The surface this binder covers is a mostly helical face of Cmr5, the CRISPR type III-B/RAMP module-associated protein from Bacteria. It mixes exposed aromatic rings with charged and polar side chains. Cmr5 is a small subunit of a CRISPR complex that targets foreign RNA.

Target sequence (Cmr5): MTREQRRAKSTFERVSQHQGKEKTWRDQYGGMAHKIPVLVRQAGLAQTLAFVESRGKDPHRMLLADLAKTVELSKDALLKQSREAPLGEYLRLTREVLAVAQWYKRFAQSVLDVEAGAEE

Starting nanobody: QVQLQESGGGLVQPGGSLRLSCAASGSISGDSVMGWYRQAPGKQREPVAISISEDFQGYAEPVKGRFTISRDNAQNKVYLQMNSLKPEDTAVYYCWLFIPARNTDSWGQGTQVTVSS

The two are predicted to dock like this:
């Protein structure tokens, strides 16, 4: 199984755990999942993760935790590395998070029925 | 845009079996993600089964052990074998295809499965 297939599998399993949540919860989780790839590309990894954390609602905290686990880190380690990693490791982590976030965006749409622009 | 056409739905008694087929209008590569989703009246669409690769499949908890997804990339088809059917499996079943390299997905029109005495 390729790295991309492993990302897809892990993301599908984690997103599917939220399938029974109320629409407002799903919209907040999925709406943020749609934004992360563009925010990382435009504002960088550290600012994006800080933004998601600052929103503070349960769906946002869960998305951050899910994302961290999919890149094989704890939430705290992901946040710490985004602030403190040397440039080369920071850029590698940025590419890794972006690749995973694209799957969260896709499965937010197909599994949670949340489109881009949903109220996050 | 790949087009998907489902078939094999119908009326079946509890405990029965059905096999759904989905034909794709274009080539299905090994990196394509394929799946079956379902929607019962008044309910949200939900995942049923997903094939991430020939070696990796995922199933929703209510269907584990009863449903099997398979794919035939040479014939551009995906299947859902549904055994030990229950009334709660009654829904419209949709085929889904995602092509990561193109960042595009496609949905079929759906096929009705009704499990009733």
């Amino acid at each position: 199984m390729t790295r991309e297939q492993r990302r897809a599998k892990s993301t599908f399993e984690r997103v599917s755990q939220h399938q029974g949540k109320e629409k407002t919860w799903r919209d907040q989780y999925g709406g943020m999942a749609h934004k992360i790839p563009v925010l990382v590309r435009q504002a960088g990894l550290a600012q994006t993760l800080a933004f998601v954390e600052s929103r503070g609602k349960d769906p946002h905290r869960m998305l951050l935790a899910d994302l961290a686990k999919t890149v094989e880190l704890s939430k705290d380690a992901l946040l710490k590395q985004s602030r403190e990693a040397p440039l080369g490791e920071y850029l590698r982590l940025t590419r890794e998070v972006l690749a995973v976030a694209q799957w969260y965006k896709r499965f937010a749409q197909s599994v949670l029925d949340v489109e881009a622009g949903a109220e996050e | 845009q790949v087009q998907l056409q489902e078939s094999g739905g119908g009326l079946v008694q509890p405990g029965g079996s059905l096999r759904l087929s989905c034909a794709a209008s274009g080539s299905i590569s090994g990196d394509s993600v394929m799946g079956w989703y379902r929607q019962a009246p008044g309910k949200q669409r939900e995942p049923v089964a997903i094939s991430i690769s020939e070696d990796f499949q995922g199933y929703a908890e209510p269907v584990k052990g009863r449903f099997t997804i398979s794919r035939d990339n040479a014939q551009n088809k995906v299947y859902l074998q549904m055994n030990s059917l229950k009334p709660e499996d009654t829904a419209v079943y949709y085929c889904w295809l995602f092509i990561p390299a193109r960042n595009t997905d496609s949905w079929g029109q759906g096929t009705q499965v009704t499990v009733s005495s």

Every structure and every outcome described here comes from a structure prediction model; nothing has been measured in an assay. Residues are numbered sequentially along each chain, so nanobody positions do not follow a standard antibody scheme.

Two stretches of the target make up most of the site: an N-terminal one around Gln5, Lys9 and Phe12, and a C-terminal one around Trp103, Arg106, Phe107 and Ser110. In the starting model, CDR2 of the nanobody lies on the first. There Ile50 sits against target Phe12 and Phe107, Ile52 against Gln5, Ala8 and Lys9, and Phe56 against Met1. CDR3 covers the second, with Trp96 on Arg106, Phe107 and Ser110, Phe98 on Trp103 and Arg106, and Asp105 in a salt bridge with Arg106. The framework contributes too: Arg45 forms a salt bridge with target Asp113, and Pro47 rests on Phe12, Gln19 and Val111.

## Step 1: Val33Trp and Pro100Met

Val33 in CDR1 and Pro100 in CDR3 both lie against target Trp103. The two changes replace them with a large aromatic and a longer, flexible side chain. Predicted affinity falls, and the starting design is kept. The model moves the nanobody to a different place on the target, where Trp33 meets Gly44, Leu91 and Thr94 and hydrogen-bonds to the backbone of Arg41, while Met100 lies on Arg41 and Leu98. Perhaps the bulk of Trp33 no longer fits beside Trp103, but the pair cannot be separated.

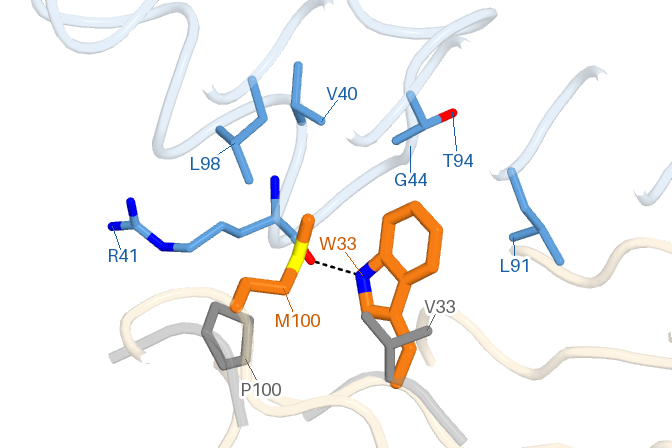
Val33Trp and Pro100Met in close-up, with the old binder laid onto the new pose: old side chains gray, new ones orange, and target residues, including Arg41, Leu91 and Leu98, blue. Only one of the repeated predictions is pictured each time, with dashes for its possible hydrogen bonds; the text goes by what most predictions agree on, which may be fewer bonds.

## Step 2: Ile50Phe and Phe56Tyr

Both changes fall in CDR2. Ile50 fills the space beside target Phe12 and Phe107, and Phe56 rests on Met1. Ile50Phe adds a ring; Phe56Tyr adds a hydroxyl. The calculation strongly disfavors the pair, and the starting design stays in place. The model gives no trustworthy placement for this variant, so there are no new contacts to interpret. A ring may be too large for the place Ile50 occupies, though the result does not show which change is responsible.

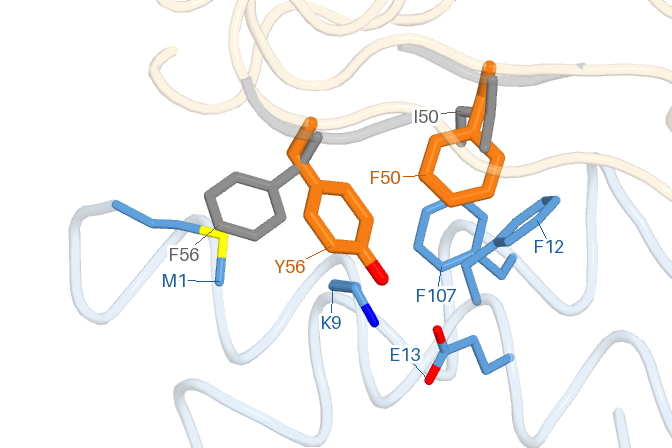
Ile50Phe and Phe56Tyr, with the variant laid onto the earlier design's pose and target residues Met1, Phe12 and Phe107 among those drawn.

## Step 3: Pro100Arg

Pro100 returns as the only position altered. In the starting design this CDR3 residue touches Trp103 and has no charge to offer the acidic Glu4 of the target. With arginine here, the modelled interface improves, and this becomes the best design so far. Arg100 keeps the contact with Trp103 and adds a salt bridge with Glu4. The opposite charges probably explain much of the gain. Elsewhere, Phe56 now also reaches Gln5, and the backbones of Gln57 and Asn103 hydrogen-bond to Lys9 and Arg106.

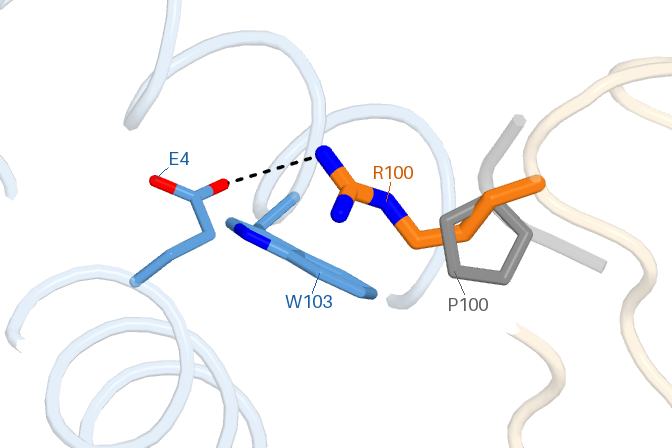
Pro100Arg in close-up, with target residues Glu4 and Trp103.

## Step 4: Ile50Tyr and Arg100Leu

Ile50 still lies against Phe12 and Phe107, and Arg100 now holds Glu4 and Trp103. This step puts a tyrosine at the first position and an uncharged leucine at the second. Together they are predicted to diminish binding severely, so the best design so far is unchanged. Again the model settles on no reliable pose. Leucine cannot form the salt bridge with Glu4, which may contribute, but the larger residue at position 50 is an equally open suspect.

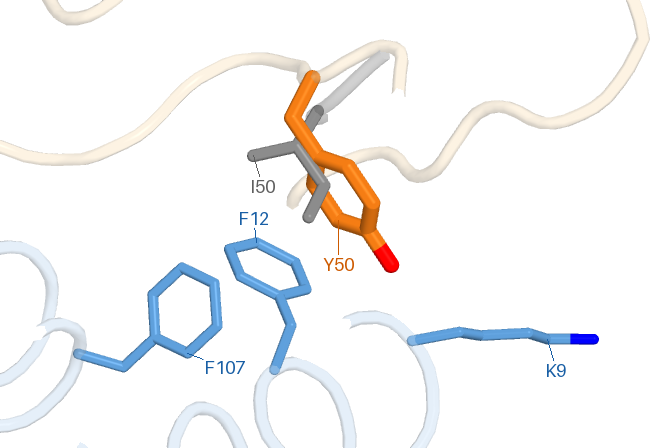
Ile50Tyr in close-up, with target residues Lys9, Phe12 and Phe107.

## Step 5: Gly58Ala and Phe98Tyr

Gly58, in CDR2, makes only slight contact with Lys9, Phe12 and Glu13 of the target. Phe98, in CDR3, lies on Trp103 and Arg106. One change adds a methyl group, the other a hydroxyl. The pair is favored by the calculation and is carried forward as the best design so far. Ala58 now sits more firmly against Phe12, while Tyr98 keeps the same two neighbors as the phenylalanine. The extra methyl may help by filling space near Phe12, but the two contributions are not separated.

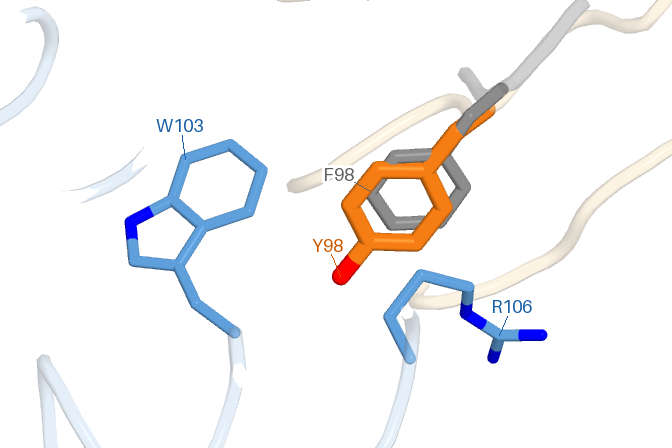
Phe98Tyr in close-up, with target residues Trp103 and Arg106.

## Step 6: Asp105Ser

Asp105, near the end of CDR3, pairs its negative charge with the positive Arg106 of the target. Serine is smaller and neutral, but still polar. Predicted affinity stays about where it was, and the change is not adopted. Ser105 hydrogen-bonds to Arg106 and lies against it, so the partner is retained without the charge. That may be why so little is lost.

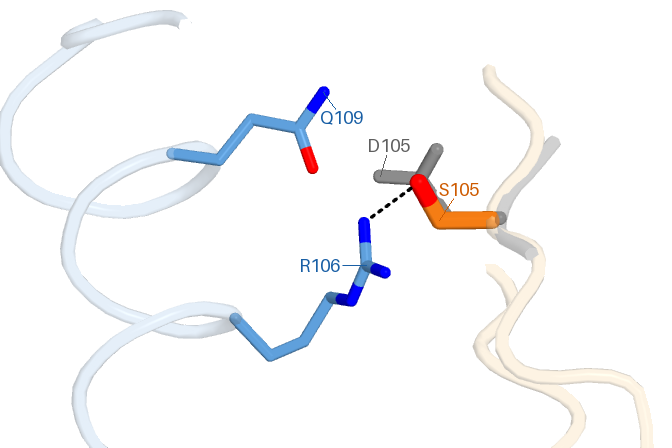
Asp105Ser in close-up, with target residues Arg106 and Gln109.

## Step 7: Ile50Met and Arg100Tyr

Here Ile50, between Phe12 and Phe107, becomes a flexible methionine, and Arg100, paired with Glu4 and touching Trp103, becomes a tyrosine. The modelled interface deteriorates sharply, and the best design so far stands. The nanobody is placed elsewhere on the target, with Met50 on Gln42 and Tyr100 on Lys35 and Val38. Losing the charge that pairs with Glu4 may weaken the original placement, although the change at position 50 could matter as much.

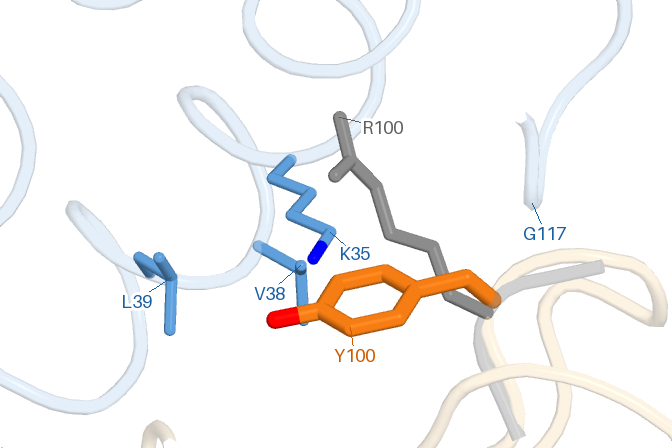
Arg100Tyr, with the old binder laid onto the new pose and target residues Lys35, Val38, Leu39 and Gly117.

## Step 8: Arg100Ser

This step alters position 100 alone, replacing the arginine that bridges to Glu4 and covers Trp103 with a short, neutral serine. It is predicted to diminish binding, and Arg100 is retained. Ser100 makes no lasting contact with the target. The likely reason is simple: serine has neither the charge nor the length of arginine.

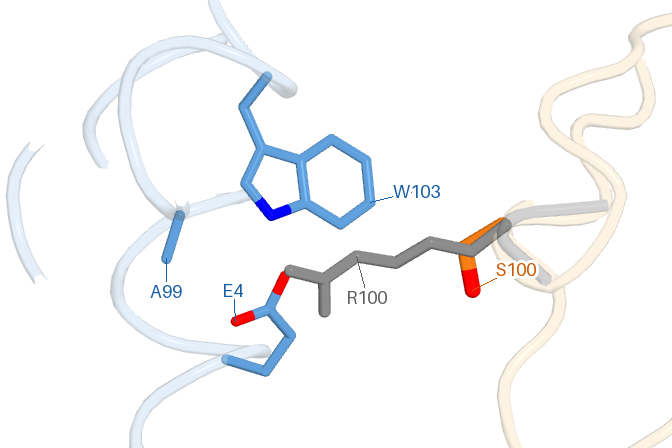
Arg100Ser in close-up, with target residues Glu4, Ala99 and Trp103.

## Step 9: Phe56Val and Asp105Glu

By now Phe56 in CDR2 spreads over Met1, Gln5, Arg6 and Lys9, while Asp105 holds its salt bridge with Arg106. Phe56Val trims a ring to a small branched side chain; Asp105Glu keeps the charge and lengthens its reach. Predicted affinity rises, and the pair enters the best design so far. Val56 touches only Met1 and Gln5. Glu105 keeps the salt bridge and adds a hydrogen bond to Gln109, while the Asn103 backbone loses its hydrogen bond to Arg106. The longer acid's second partner is a plausible source of the gain, but neither change is tested alone.

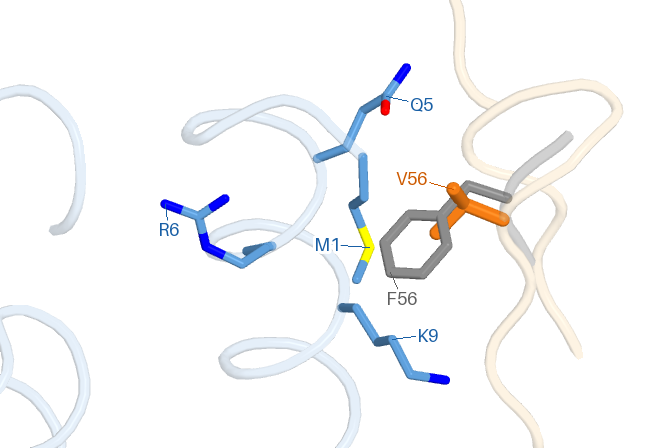
Phe56Val in close-up, with target residues Met1, Gln5, Arg6 and Lys9.

## Step 10: Tyr98Glu and Glu105Tyr

In effect, this step swaps two CDR3 side chains. Tyr98 lies on Trp103 and Arg106; Glu105 bridges to Arg106 and hydrogen-bonds to Gln109. The calculation strongly disfavors the exchange, and both original residues stay. Glu98 does form a salt bridge with Arg106, and Tyr105 touches Gln109 and Ser110 and hydrogen-bonds to the backbone of Arg106. Yet Tyr37 and Arg45 lose hydrogen bonds to Ser110 and the backbone of Gln109, and Trp96 comes away from Arg106. Moving the charge seems to cost more in the surroundings than the new salt bridge returns.

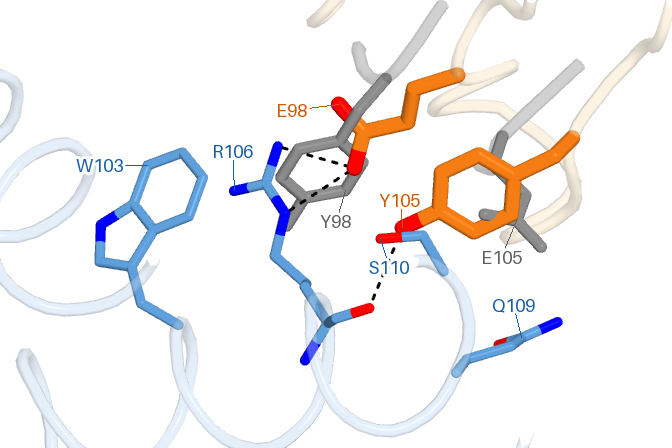
Tyr98Glu and Glu105Tyr in close-up, with target residues Trp103, Arg106, Gln109 and Ser110.

## Step 11: Ile50Asp

Position 50 is now changed by itself. Ile50, against Phe12 and Phe107, gives way to a negatively charged aspartate. Binding is predicted to suffer badly, and the isoleucine stays. Asp50 still touches Phe12 but no longer Phe107. Arg45 also loses a hydrogen bond to the backbone of Ser110, while Ser53 gains one to Gln5. A charged group is probably a poor match for two aromatic neighbors.

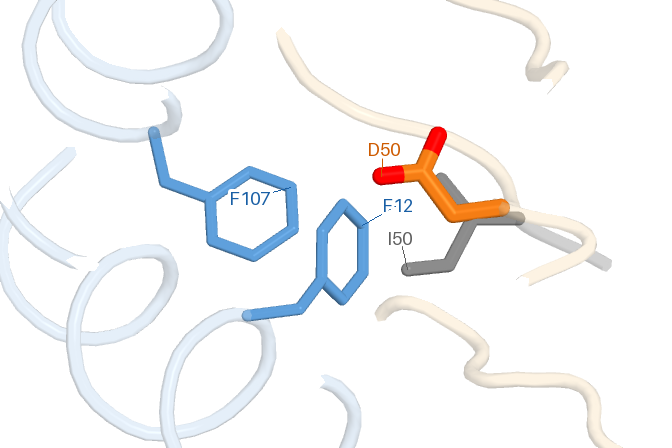
Ile50Asp in close-up, with target residues Phe12 and Phe107.

## Step 12: Ser53Gly

Ser53, in CDR2, only grazes target Gln5. Glycine removes its side chain altogether. The calculation sees no real difference, and the best design so far keeps its serine. Gly53 has no stable contact of its own, although Val56 now also reaches Lys9. With so little contact to begin with, there was probably little to lose.

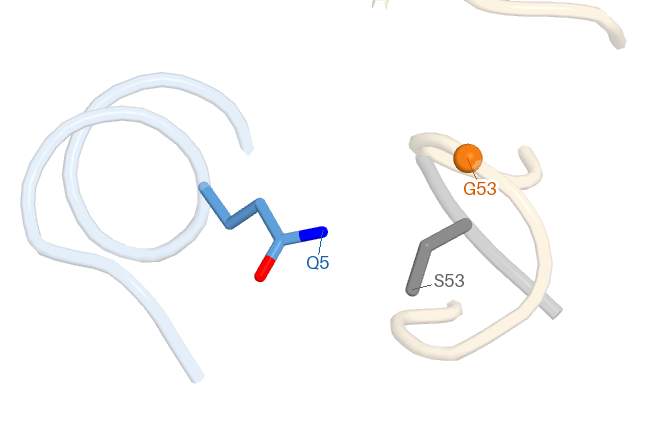
Ser53Gly in close-up, with target residue Gln5.

## Step 13: Tyr98Arg and Glu105Leu

Tyr98, on Trp103 and Arg106, becomes a positive arginine. Glu105, bound to Arg106 and Gln109, becomes a greasy leucine. Predicted affinity falls steeply, and neither change is kept. No dependable pose emerges, so the contacts cannot explain the result directly. One likely difficulty is charge: the pair adds a positive group near Arg106 and removes the negative one that balanced it.

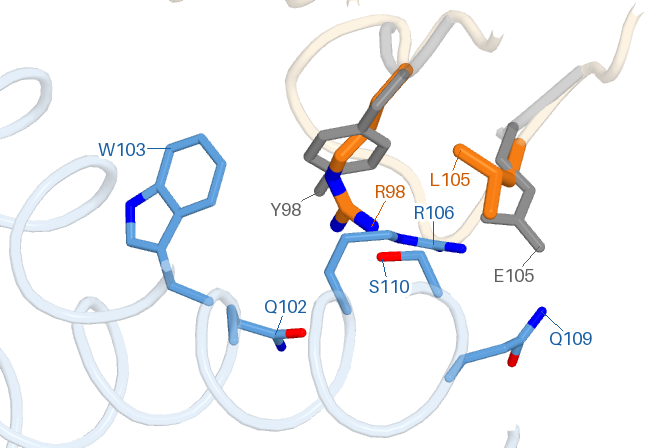
Tyr98Arg and Glu105Leu, with the variant laid onto the earlier design's pose and target residues Trp103, Arg106 and Gln109 among those drawn.

## Step 14: Tyr59Val and Trp96Phe

Tyr59, at the edge of CDR2, has only a light contact with Phe12. Trp96, in CDR3, covers Arg106, Phe107 and Ser110. Both changes make the side chain smaller. The modelled interface deteriorates, and the best design so far holds. Val59 has no steady contact, and Phe96 keeps only Ser110. The smaller ring at position 96 probably covers less of the target, though the change at 59 could also contribute.

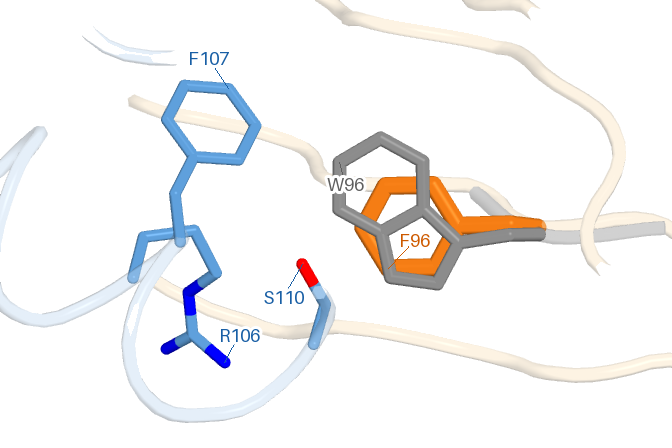
Trp96Phe in close-up, with target residues Arg106, Phe107 and Ser110.

## Step 15: Tyr59Trp

Tyr59 is changed again, this time alone and to a larger aromatic. Its starting point is the same light touch on Phe12. Predicted affinity is essentially unchanged, and tyrosine remains. Trp59 grazes Phe12 much as before, while the Asn103 backbone regains its hydrogen bond to Arg106. The added size seems to find little new surface to use.

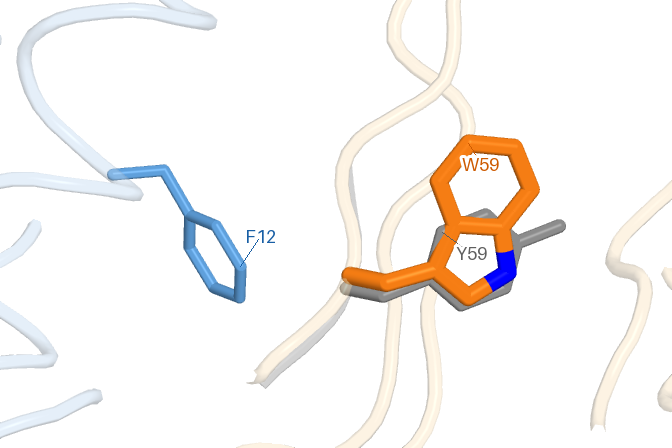
Tyr59Trp in close-up, with target residue Phe12.

## Step 16: Ile52Leu and Gln57Gly

Ile52 lies across Gln5, Ala8 and Lys9, and Gln57 hydrogen-bonds to Lys9 through its backbone. Leucine is a near match in size; glycine removes a side chain. The outcome is level with the best design so far, which is left as it was. Leu52 touches the same three residues, and Gly57 keeps the backbone hydrogen bond, which needs no side chain. Pro47 also gains contact with Ser16.

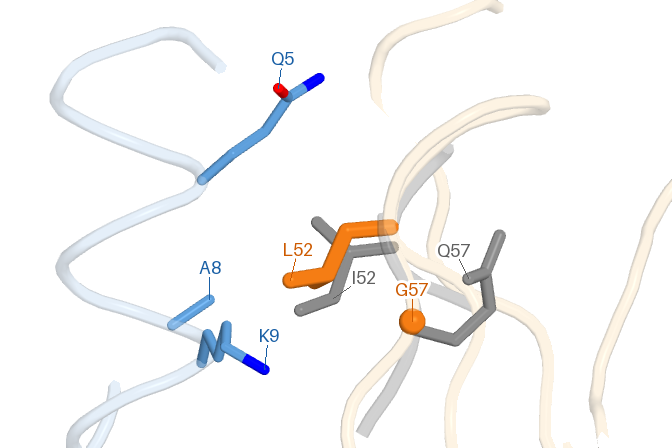
Ile52Leu and Gln57Gly in close-up, with target residues Gln5, Ala8 and Lys9.

## The best design overall

The design from step 9 remains the best. It differs from the start by Phe56Val, Gly58Ala, Phe98Tyr, Pro100Arg and Asp105Glu, and its predicted affinity is far higher.

Final nanobody: QVQLQESGGGLVQPGGSLRLSCAASGSISGDSVMGWYRQAPGKQREPVAISISEDVQAYAEPVKGRFTISRDNAQNKVYLQMNSLKPEDTAVYYCWLYIRARNTESWGQGTQVTVSS

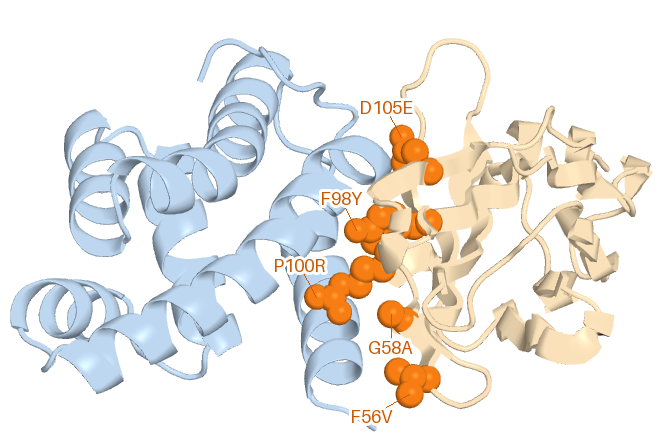
The whole final complex, with the target pale blue, the binder pale orange, and the side chains that differ from the start shown as orange spheres.

## What this target wants from a binder

The predictions favor a binder that sets compact, greasy side chains against the Phe12 side of the site and aromatic and charged ones against the Trp103 and Arg106 side. Position 50 is the least forgiving: isoleucine fits between Phe12 and Phe107, and aspartate alone is heavily penalized. Phenylalanine, tyrosine and methionine also fare badly there, though always alongside another change. Nearby, position 52 wants a greasy residue, with isoleucine and leucine apparently interchangeable.

Position 100 gives the clearest positive lesson. Arginine, which can pair with Glu4 while covering Trp103, is predicted to beat both proline and serine in single changes. At position 105, a polar or acidic residue that engages Arg106 suits the site. Glutamate appears in the best design, but its advantage over aspartate is not isolated. Position 98 seems to want an aromatic ring, since glutamate and arginine both come with large losses, each time with position 105 altered too. Tryptophan at 96 looks worth keeping for its broad coverage, with similar doubt.

Positions 53 and 59 offer little leverage, as removing the side chain at 53 or enlarging the one at 59 changes almost nothing. What the predictions advise against is charge between the two phenylalanines, loss of the positive group facing Glu4, and, more tentatively, extra positive charge beside Arg106 or a much larger residue at position 33.